Interviewer: Which surface does the binder cover? The target is a helix-turn-helix type 11 domain-containing protein from Lactococcus, with this sequence: MEREWYKDLRTKEELGEFLKVSDSTITRHIDEMKKSAKFSEYIHEYSKKILRIEFLGYCQFLEEKESKRKKML

The starting antibody Fv, numbered sequentially along each chain, is: VH: QVQLVQSGAEVKKPGSSVKVSCEASGVTSNLYLLSWVRQAPGQGLEWMGGILMVAKAANYAQKFQGRVTITADGLTSTVYMELSRLRSEDTAVYFCARALLNYDDSDDDRFIWGQGTMVTVSA VL: DIQMTQSPSSLSASVGDRVTITCRASQSISSSLNWYQQKPGKAPSLLIFSASNLKSGVPSRFSGSGSGTDFTLTISSLQPEDFATYYCQQNFALPLTFGQGTKVEIK

Predicted complex (target, then binder):
Amino acid sequence: MEREWYKDLRTKEELGEFLKVSDSTITRHIDEMKKSAKFSEYIHEYSKKILRIEFLGYCQFLEEKESKRKKML
Amino acid sequence: QVQLVQSGAEVKKPGSSVKVSCEASGVTSNLYLLSWVRQAPGQGLEWMGGILMVAKAANYAQKFQGRVTITADGLTSTVYMELSRLRSEDTAVYFCARALLNYDDSDDDRFIWGQGTMVTVSA
Amino acid sequence: DIQMTQSPSSLSASVGDRVTITCRASQSISSSLNWYQQKPGKAPSLLIFSASNLKSGVPSRFSGSGSGTDFTLTISSLQPEDFATYYCQQNFALPLTFGQGTKVEIK
């Protein structure tokens, strides 16, 4: 299904380049998202070597982490 | 509701830099792209680049790569656009614009614009 | 980059006329197209998003249609406040790109 630029499926590498986030941070975030009932639907694991992430889903995950961090401060 | 307020007009000499600010008020989410769009006198709209606020990650149109820098102040929801090595053809009104990111097509406040900032480049 | 081509670049019309403006994308953009109205000295304002969805508060005489590469903005009965410049903009890929604009003038 064709979508706006922010609804695309992206590789881990593409997310890192676009969002200026390190590979290790994205890997940790993807693991966190997989364990979340809310965010796991945005992770598309077609094989052990083929992973695609919904760009907007990842952005929503980042927003939630920032919201939780502000509440802890 | 959400308003974008930009800094005032600037008069600059060729070779200098200009930094324009855009302050968002009434914002409750950082799921948006804050873009800079310029319009030379009598001309059309030209997208220069934008910053994705949730990650503060900037992306630029190829024409402006290397001359434009877009940054954000996390405390005030203020975004800055700096354009360097100014030339007379950079004389334009510079707009900031917010584009919401969402899966739902029912939100009709998807795009809002600041009032514009006139930048005049002359010797 | 996705090129957006508007036509006509300008037109003259009378109050009550039906006005049609077209926008063509250099590749398919699905329905990811916005239409803006701009009056002199003002920022653009959104009329239509996602090709055919009218922004709340925009008069029903404005309509949008199309998908893929060809899009149309229609004003069914032109009013005095509609004399402005109109822009299409694709929201499908970065960099975001605009059509060249269509100036609608009073005859």

Designer: It covers a largely helical patch with a hydrophobic middle: target Trp5, Tyr6, Phe18, Leu19, Phe55 and Leu56. VL meets the charged N-terminal stretch around Glu2, Arg3 and Glu4, while VH reaches along the helix carrying Cys59, Leu62 and Glu63. Every structure and every change in binding here comes from prediction, not measurement.

Interviewer: Each trial is compared with the best design so far, the baseline. What happens with VL asparagine 91 to aspartate, in CDR-L3?

Designer: That gives a large predicted loss. The backbone hydrogen bond to target Trp5 survives, but the new carboxylate sits near target Glu4, and repulsion is the likely cost. Some VH packing against target Phe18, Tyr42 and Leu56 also disappears. The starting design remains the baseline.

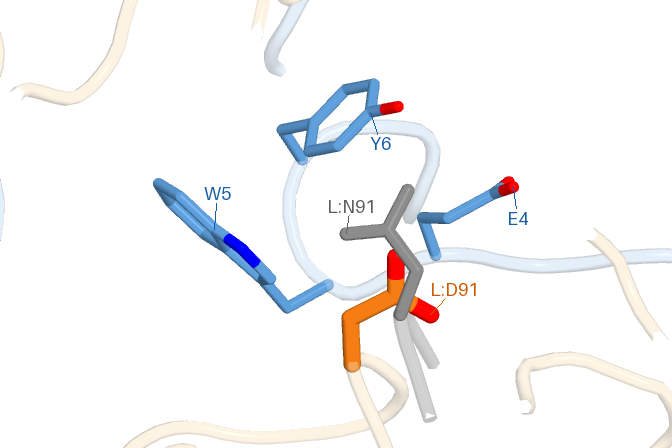
VL asparagine 91 to aspartate near target Glu4, Trp5 and Tyr6, with the old side chain gray, the new one orange and the target's residues blue. Dashes in these pictures mark polar contacts in a single prediction; the text follows the consensus of the predictions, so the two can differ.

Interviewer: What about VH leucine 33 to serine in CDR-H1, with VL serine 32 to threonine in CDR-L1?

Designer: The pair is computed to be unfavorable and is dropped. VL Thr32 rests against target Arg3 and Glu4, which serine only grazes. However, VH Leu33 lies against target Trp5, and the small, polar serine keeps no stable contact. Losing that hydrophobic support may outweigh the added packing.

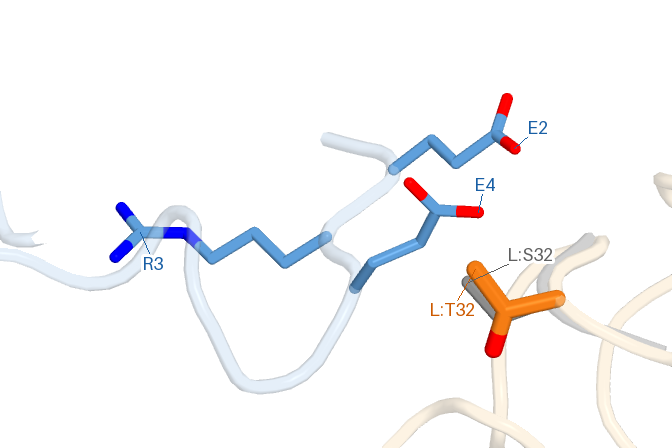
VL serine 32 to threonine beside target Glu2, Arg3 and Glu4.

Interviewer: And VH asparagine 30 to serine in CDR-H1, with VL phenylalanine 92 to lysine in CDR-L3?

Designer: Together they bring a predicted gain, and both enter the baseline. VH Ser30 keeps the backbone hydrogen bond to target Glu63 and adds one from its side chain. VL Lys92 retains phenylalanine's contacts with target Arg3 and Trp5, while adding packing on Glu2, a hydrogen bond to the Arg3 backbone and a salt bridge to Asp8. A long, positive side chain plausibly suits this acidic stretch, though either substitution could be responsible.

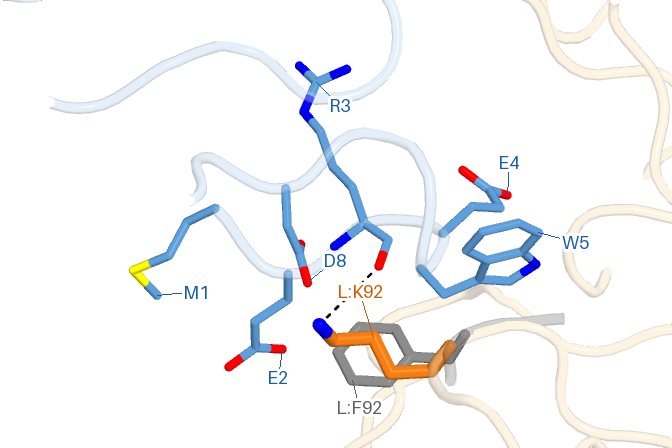
VL phenylalanine 92 to lysine among target Glu2, Arg3, Trp5 and Asp8.

Interviewer: How does VH leucine 52 to phenylalanine in CDR-H2 fare, alongside VH leucine 100 to aspartate in CDR-H3?

Designer: The result is a predicted loss, so neither stays. VH Leu52 contacts target Phe55, and the ring also reaches Trp5, Phe18 and Leu19. Yet VH Leu101 loses target Trp5 and Leu56, so the ring may be crowding its neighbors. VH position 100 only brushes target Tyr6 either way, though a charge there could carry its own cost.

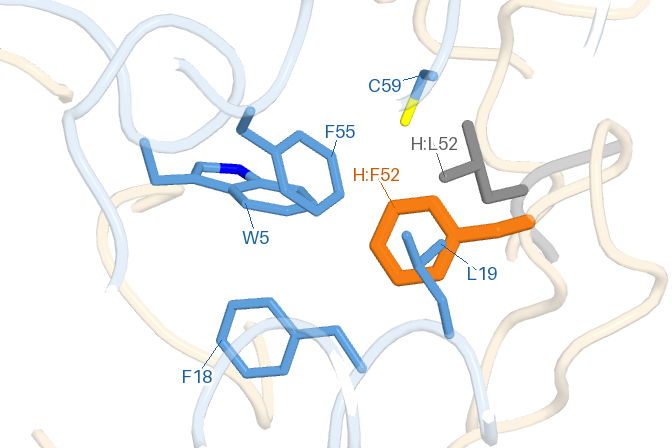
VH leucine 52 to phenylalanine among target Trp5, Phe18, Leu19 and Phe55.

Interviewer: Suppose VH arginine 110 to tyrosine, in CDR-H3, comes with VL lysine 92 to glutamine?

Designer: This is computed to be unfavorable, and the baseline stands. VH Arg110 hydrogen-bonds to target Tyr6, whereas tyrosine finds no lasting partner. VL Gln92 keeps the bonds to the target backbone but, being neutral, gives up the Asp8 salt bridge, as well as packing on Glu2 and Arg3. Both changes may contribute.

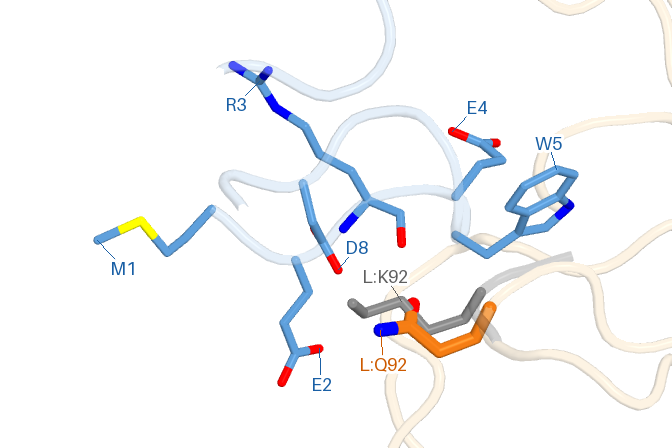
VL lysine 92 to glutamine near target Glu2, Arg3, Trp5 and Asp8.

Interviewer: What does VL serine 32 to arginine do alone?

Designer: It produces a large predicted loss and is set aside. In the baseline, serine hydrogen-bonds to the backbone of target Glu4. Arginine forms salt bridges with Glu2 and Asp8, but approaches the target's positive Arg10. Meanwhile VH Leu33 and Leu101 lose target Trp5, and VH Leu52 leaves Phe55. Accommodating this long side chain seems to disturb the hydrophobic center.

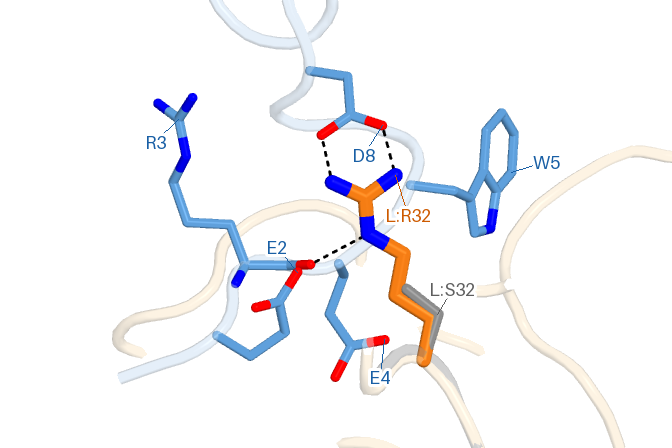
VL serine 32 to arginine near target Glu2, Glu4, Trp5 and Asp8, with the old binder laid onto the new pose.

Interviewer: In CDR-H3, what of VH leucine 101 to tyrosine with VH asparagine 102 to isoleucine?

Designer: The pair is computed to be strongly unfavorable, and neither is kept. VH Leu101 nestles among target Trp5, Tyr6 and Leu56, while VH Asn102 makes only glancing contact. The variant cannot be placed reliably on the target, so its contacts are unknown. Tyrosine may simply not fit the leucine's space.

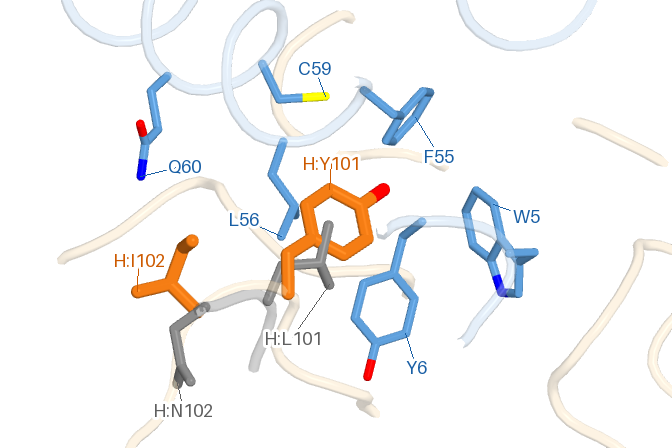
VH leucine 101 to tyrosine and asparagine 102 to isoleucine, with target Trp5, Tyr6 and Leu56.

Interviewer: And VH serine 30 to threonine?

Designer: Predicted binding is essentially unchanged. Threonine also carries a hydroxyl and makes the same backbone and side-chain hydrogen bonds to target Glu63. Its extra methyl group appears to add nothing, and serine stays.

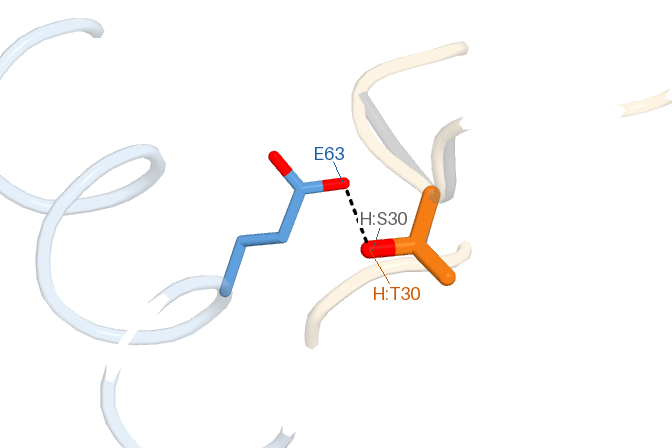
VH serine 30 to threonine beside target Glu63.

Interviewer: How about VL lysine 92 to arginine?

Designer: It is computed to be favorable, and VL Arg92 joins the baseline. It keeps the Asp8 salt bridge, the Glu2 packing and the hydrogen bonds to the backbone of target Arg3 and Trp5, although packing on Arg3 goes. No new contact explains the improvement. Perhaps the broad guanidinium group meets the carboxylate with better geometry.

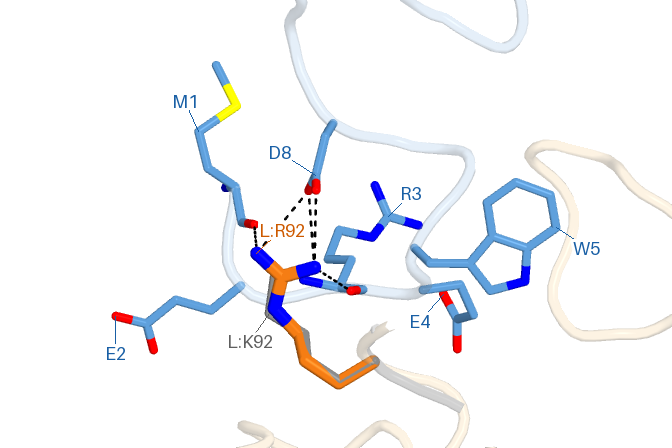
VL lysine 92 to arginine among target Glu2, Arg3, Trp5 and Asp8.

Interviewer: In CDR-H2, what follows from VH alanine 55 to tyrosine with VH alanine 58 to aspartate?

Designer: A large predicted loss follows, and both alanines remain. VH Ala55 sits against target Leu19, whereas tyrosine contacts Val21 instead, perhaps for lack of room. VH Ala58 skims target Lys20, but aspartate forms no steady contact despite the opposite charge. VH Asn59 also loses target Phe18.

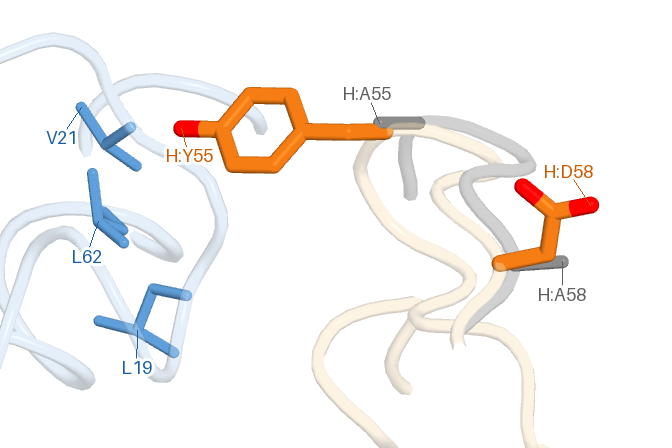
VH alanine 55 to tyrosine and alanine 58 to aspartate near target Leu19, Val21 and Leu62, with the old binder laid onto the new pose.

Interviewer: What about VH serine 30 to aspartate with VL arginine 92 to tyrosine?

Designer: That combination is computed to be unfavorable and is not adopted. VL Tyr92 keeps only the backbone bond to target Trp5, giving up Glu2, Arg3 and the Asp8 salt bridge. VH Asp30 retains the backbone bond to target Glu63 but brings negative charge toward an acidic residue. The outcome fits a preference for positive charge at VL 92, without isolating it.

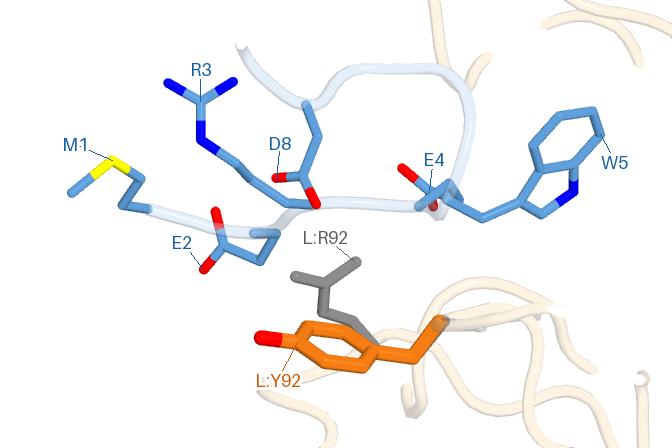
VL arginine 92 to tyrosine near target Glu2, Arg3, Trp5 and Asp8.

Interviewer: And VH leucine 31 to tyrosine in CDR-H1, with VH asparagine 59 to phenylalanine in CDR-H2?

Designer: The predicted loss is large, so the baseline holds. VH Tyr31 keeps leucine's packing on target Gln60 and Glu63 and adds a hydrogen bond to Glu63, but leaves Cys59. VH Phe59 contacts target Phe18, as asparagine does. Farther off, CDR-H3 loses target Leu56 and hydrogen bonds to Lys7 and Gly57, suggesting that the added bulk unsettles that loop.

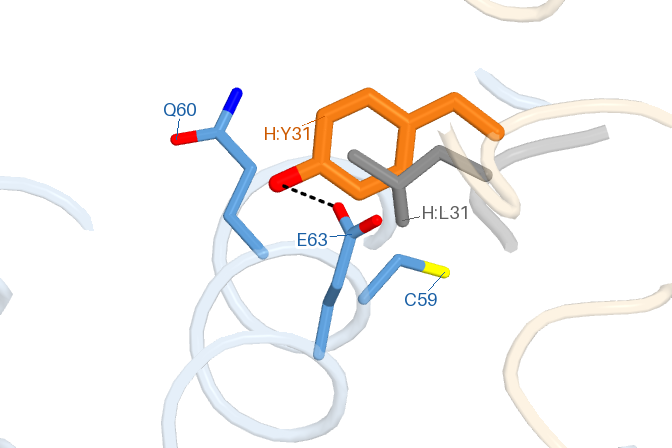
VH leucine 31 to tyrosine beside target Cys59, Gln60 and Glu63.

Interviewer: What if VH leucine 52 to phenylalanine is paired with VH leucine 101 to isoleucine?

Designer: This pairing is computed to be strongly unfavorable and is discarded. The ring again adds target Phe18 and Leu19 to its Phe55 contact. VH Ile101 touches target Leu56 and Cys59, but lacks leucine's contacts with Trp5 and Tyr6, and VH Tyr103 loses target Tyr42 and Glu54. Side-chain shape probably matters here, beyond being hydrophobic.

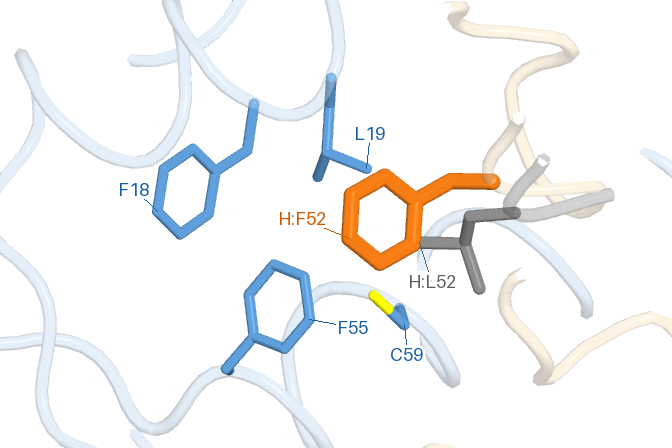
VH leucine 52 to phenylalanine among target Phe18, Leu19, Phe55 and Cys59.

Interviewer: How does VH serine 29 to alanine in CDR-H1 do, with VH leucine 52 to threonine?

Designer: It shows a large predicted loss, and neither is retained. Alanine lacks the hydroxyl that bonds VH Ser29 to target Glu63, and the shorter VH Thr52 touches target Leu19 in place of Phe55. The binder shifts, with VH Ser30 losing target Glu63 and VH Leu33 losing Trp5. Either substitution might loosen the fit.

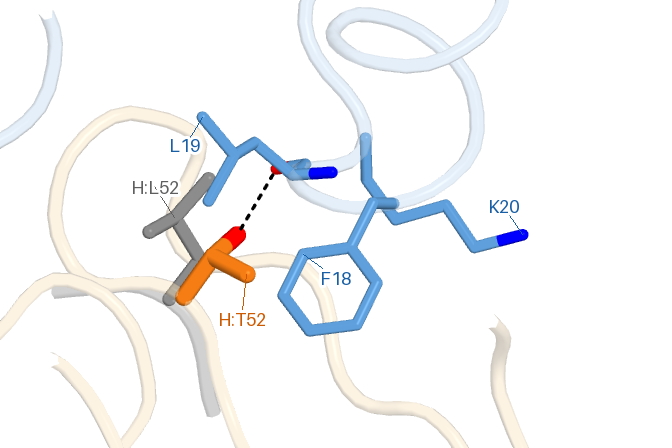
VH leucine 52 to threonine near target Phe18, Leu19 and Lys20, with the old binder laid onto the new pose.

Interviewer: And VH serine 29 to leucine with VH leucine 101 to lysine?

Designer: These are computed to be strongly unfavorable, leaving the baseline intact. No dependable binding arrangement emerges, so any explanation is tentative. Leucine cannot replace serine's side-chain hydrogen bond to target Glu63, and lysine would put a charge among target Trp5, Tyr6 and Leu56.

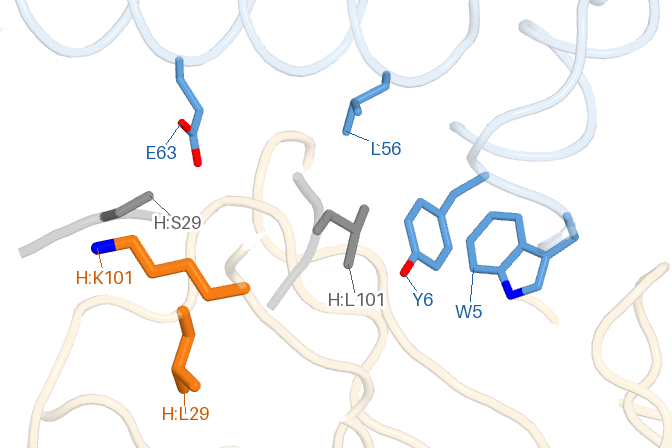
VH leucine 101 to lysine and serine 29 to leucine, with target Trp5, Tyr6, Leu56 and Glu63.

Interviewer: What does VH asparagine 102 to threonine do?

Designer: It is computed to be about neutral, and asparagine stays. Threonine makes a backbone hydrogen bond to target Tyr6, which asparagine only brushes in the baseline, while VH Tyr103 loses its backbone bond to target Lys7. The changes may roughly cancel.

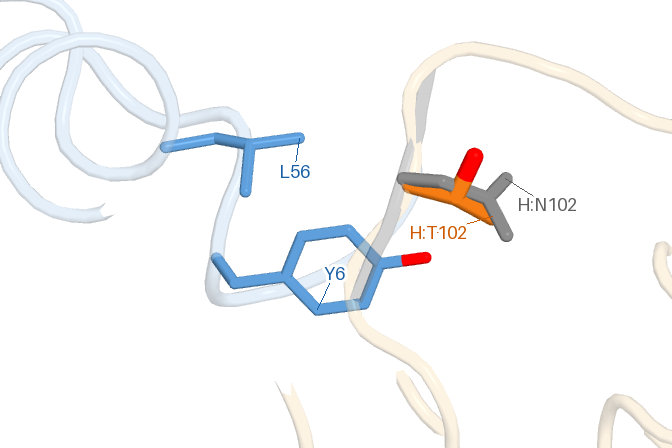
VH asparagine 102 to threonine near target Tyr6 and Leu56.

Interviewer: What about VH serine 29 to threonine with VL leucine 94 to phenylalanine, in CDR-L3?

Designer: There is a large predicted loss, and both are dropped. VH Thr29 preserves the hydrogen bond to target Glu63. VL Leu94 spans target Trp5 and Phe18, but phenylalanine keeps only Phe18. The binder moves, and VH Leu33 loses Trp5 too. The ring is the likelier cause, though it is not tested alone.

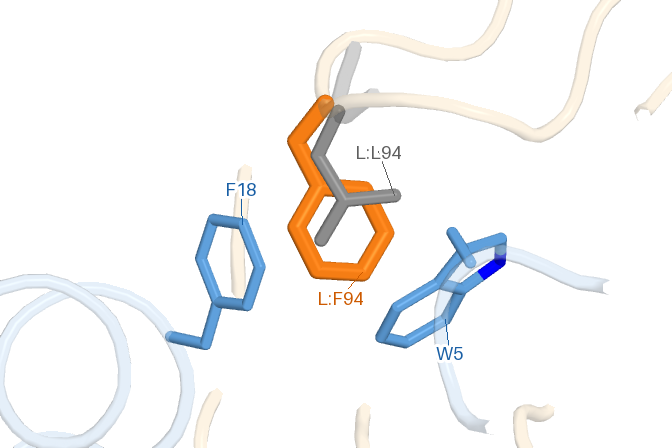
VL leucine 94 to phenylalanine beside target Trp5 and Phe18, with the old binder laid onto the new pose.

Interviewer: And VH valine 54 to leucine, in CDR-H2?

Designer: That substitution gives a predicted loss, so valine remains. Both side chains lie against target Cys59, Leu62 and Glu63, but with leucine, other VH residues lose target Phe18, Leu19 and Leu56. The extra length may hold the binder slightly away from the surface.

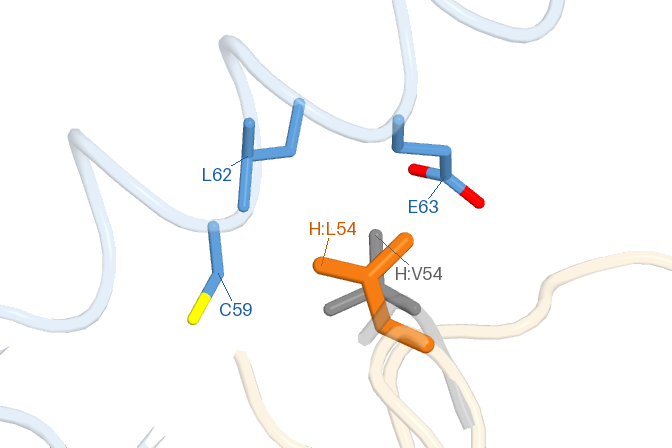
VH valine 54 to leucine against target Cys59, Leu62 and Glu63.

Interviewer: Which design comes out best overall?

Designer: The one carrying VH asparagine 30 to serine and VL phenylalanine 92 to arginine, reached by way of lysine. It shows a predicted gain over the start, and its interface is modelled with confidence. Its sequence is: VH: QVQLVQSGAEVKKPGSSVKVSCEASGVTSSLYLLSWVRQAPGQGLEWMGGILMVAKAANYAQKFQGRVTITADGLTSTVYMELSRLRSEDTAVYFCARALLNYDDSDDDRFIWGQGTMVTVSA VL: DIQMTQSPSSLSASVGDRVTITCRASQSISSSLNWYQQKPGKAPSLLIFSASNLKSGVPSRFSGSGSGTDFTLTISSLQPEDFATYYCQQNRALPLTFGQGTKVEIK

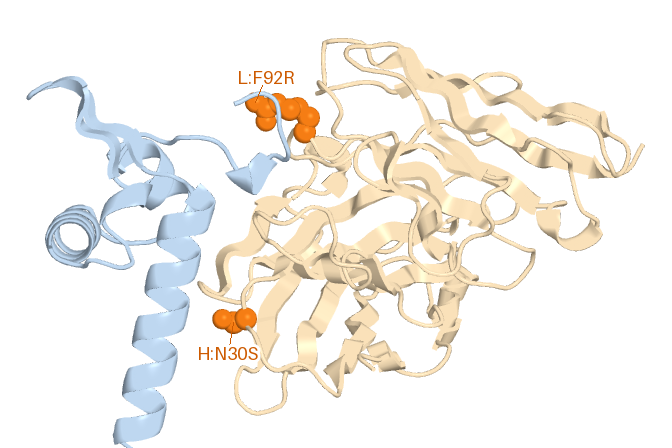
The whole final complex, with the target pale blue, the binder pale orange and side chains that differ from the start as orange spheres.

Interviewer: So what does this target want from a binder?

Designer: The predictions favor a closely fitted aliphatic center: leucines at VH 33, VH 101 and VL 94 around target Trp5, VH Leu52 against Phe55, and compact VH Val54 and Ala55 against Leu62 and Leu19. Many of these are varied only in pairs, so their individual roles are inferred. VH Tyr103, never varied, links target Tyr42, Glu54 and Leu56, and VH Arg110 bonds to Tyr6.

At the edges, the predictions favor small hydroxyl side chains at VH 29 and 30 facing target Glu63, with VH Leu31 alongside, and a positive residue at VL 92, preferably arginine, reaching Asp8. They argue against negative charge at VL 91 near target Glu4, arginine at VL 32, and bulkier or polar replacements in the center. Added contacts repeatedly come with weaker predicted binding when the existing packing around target Trp5 and Leu56 is lost.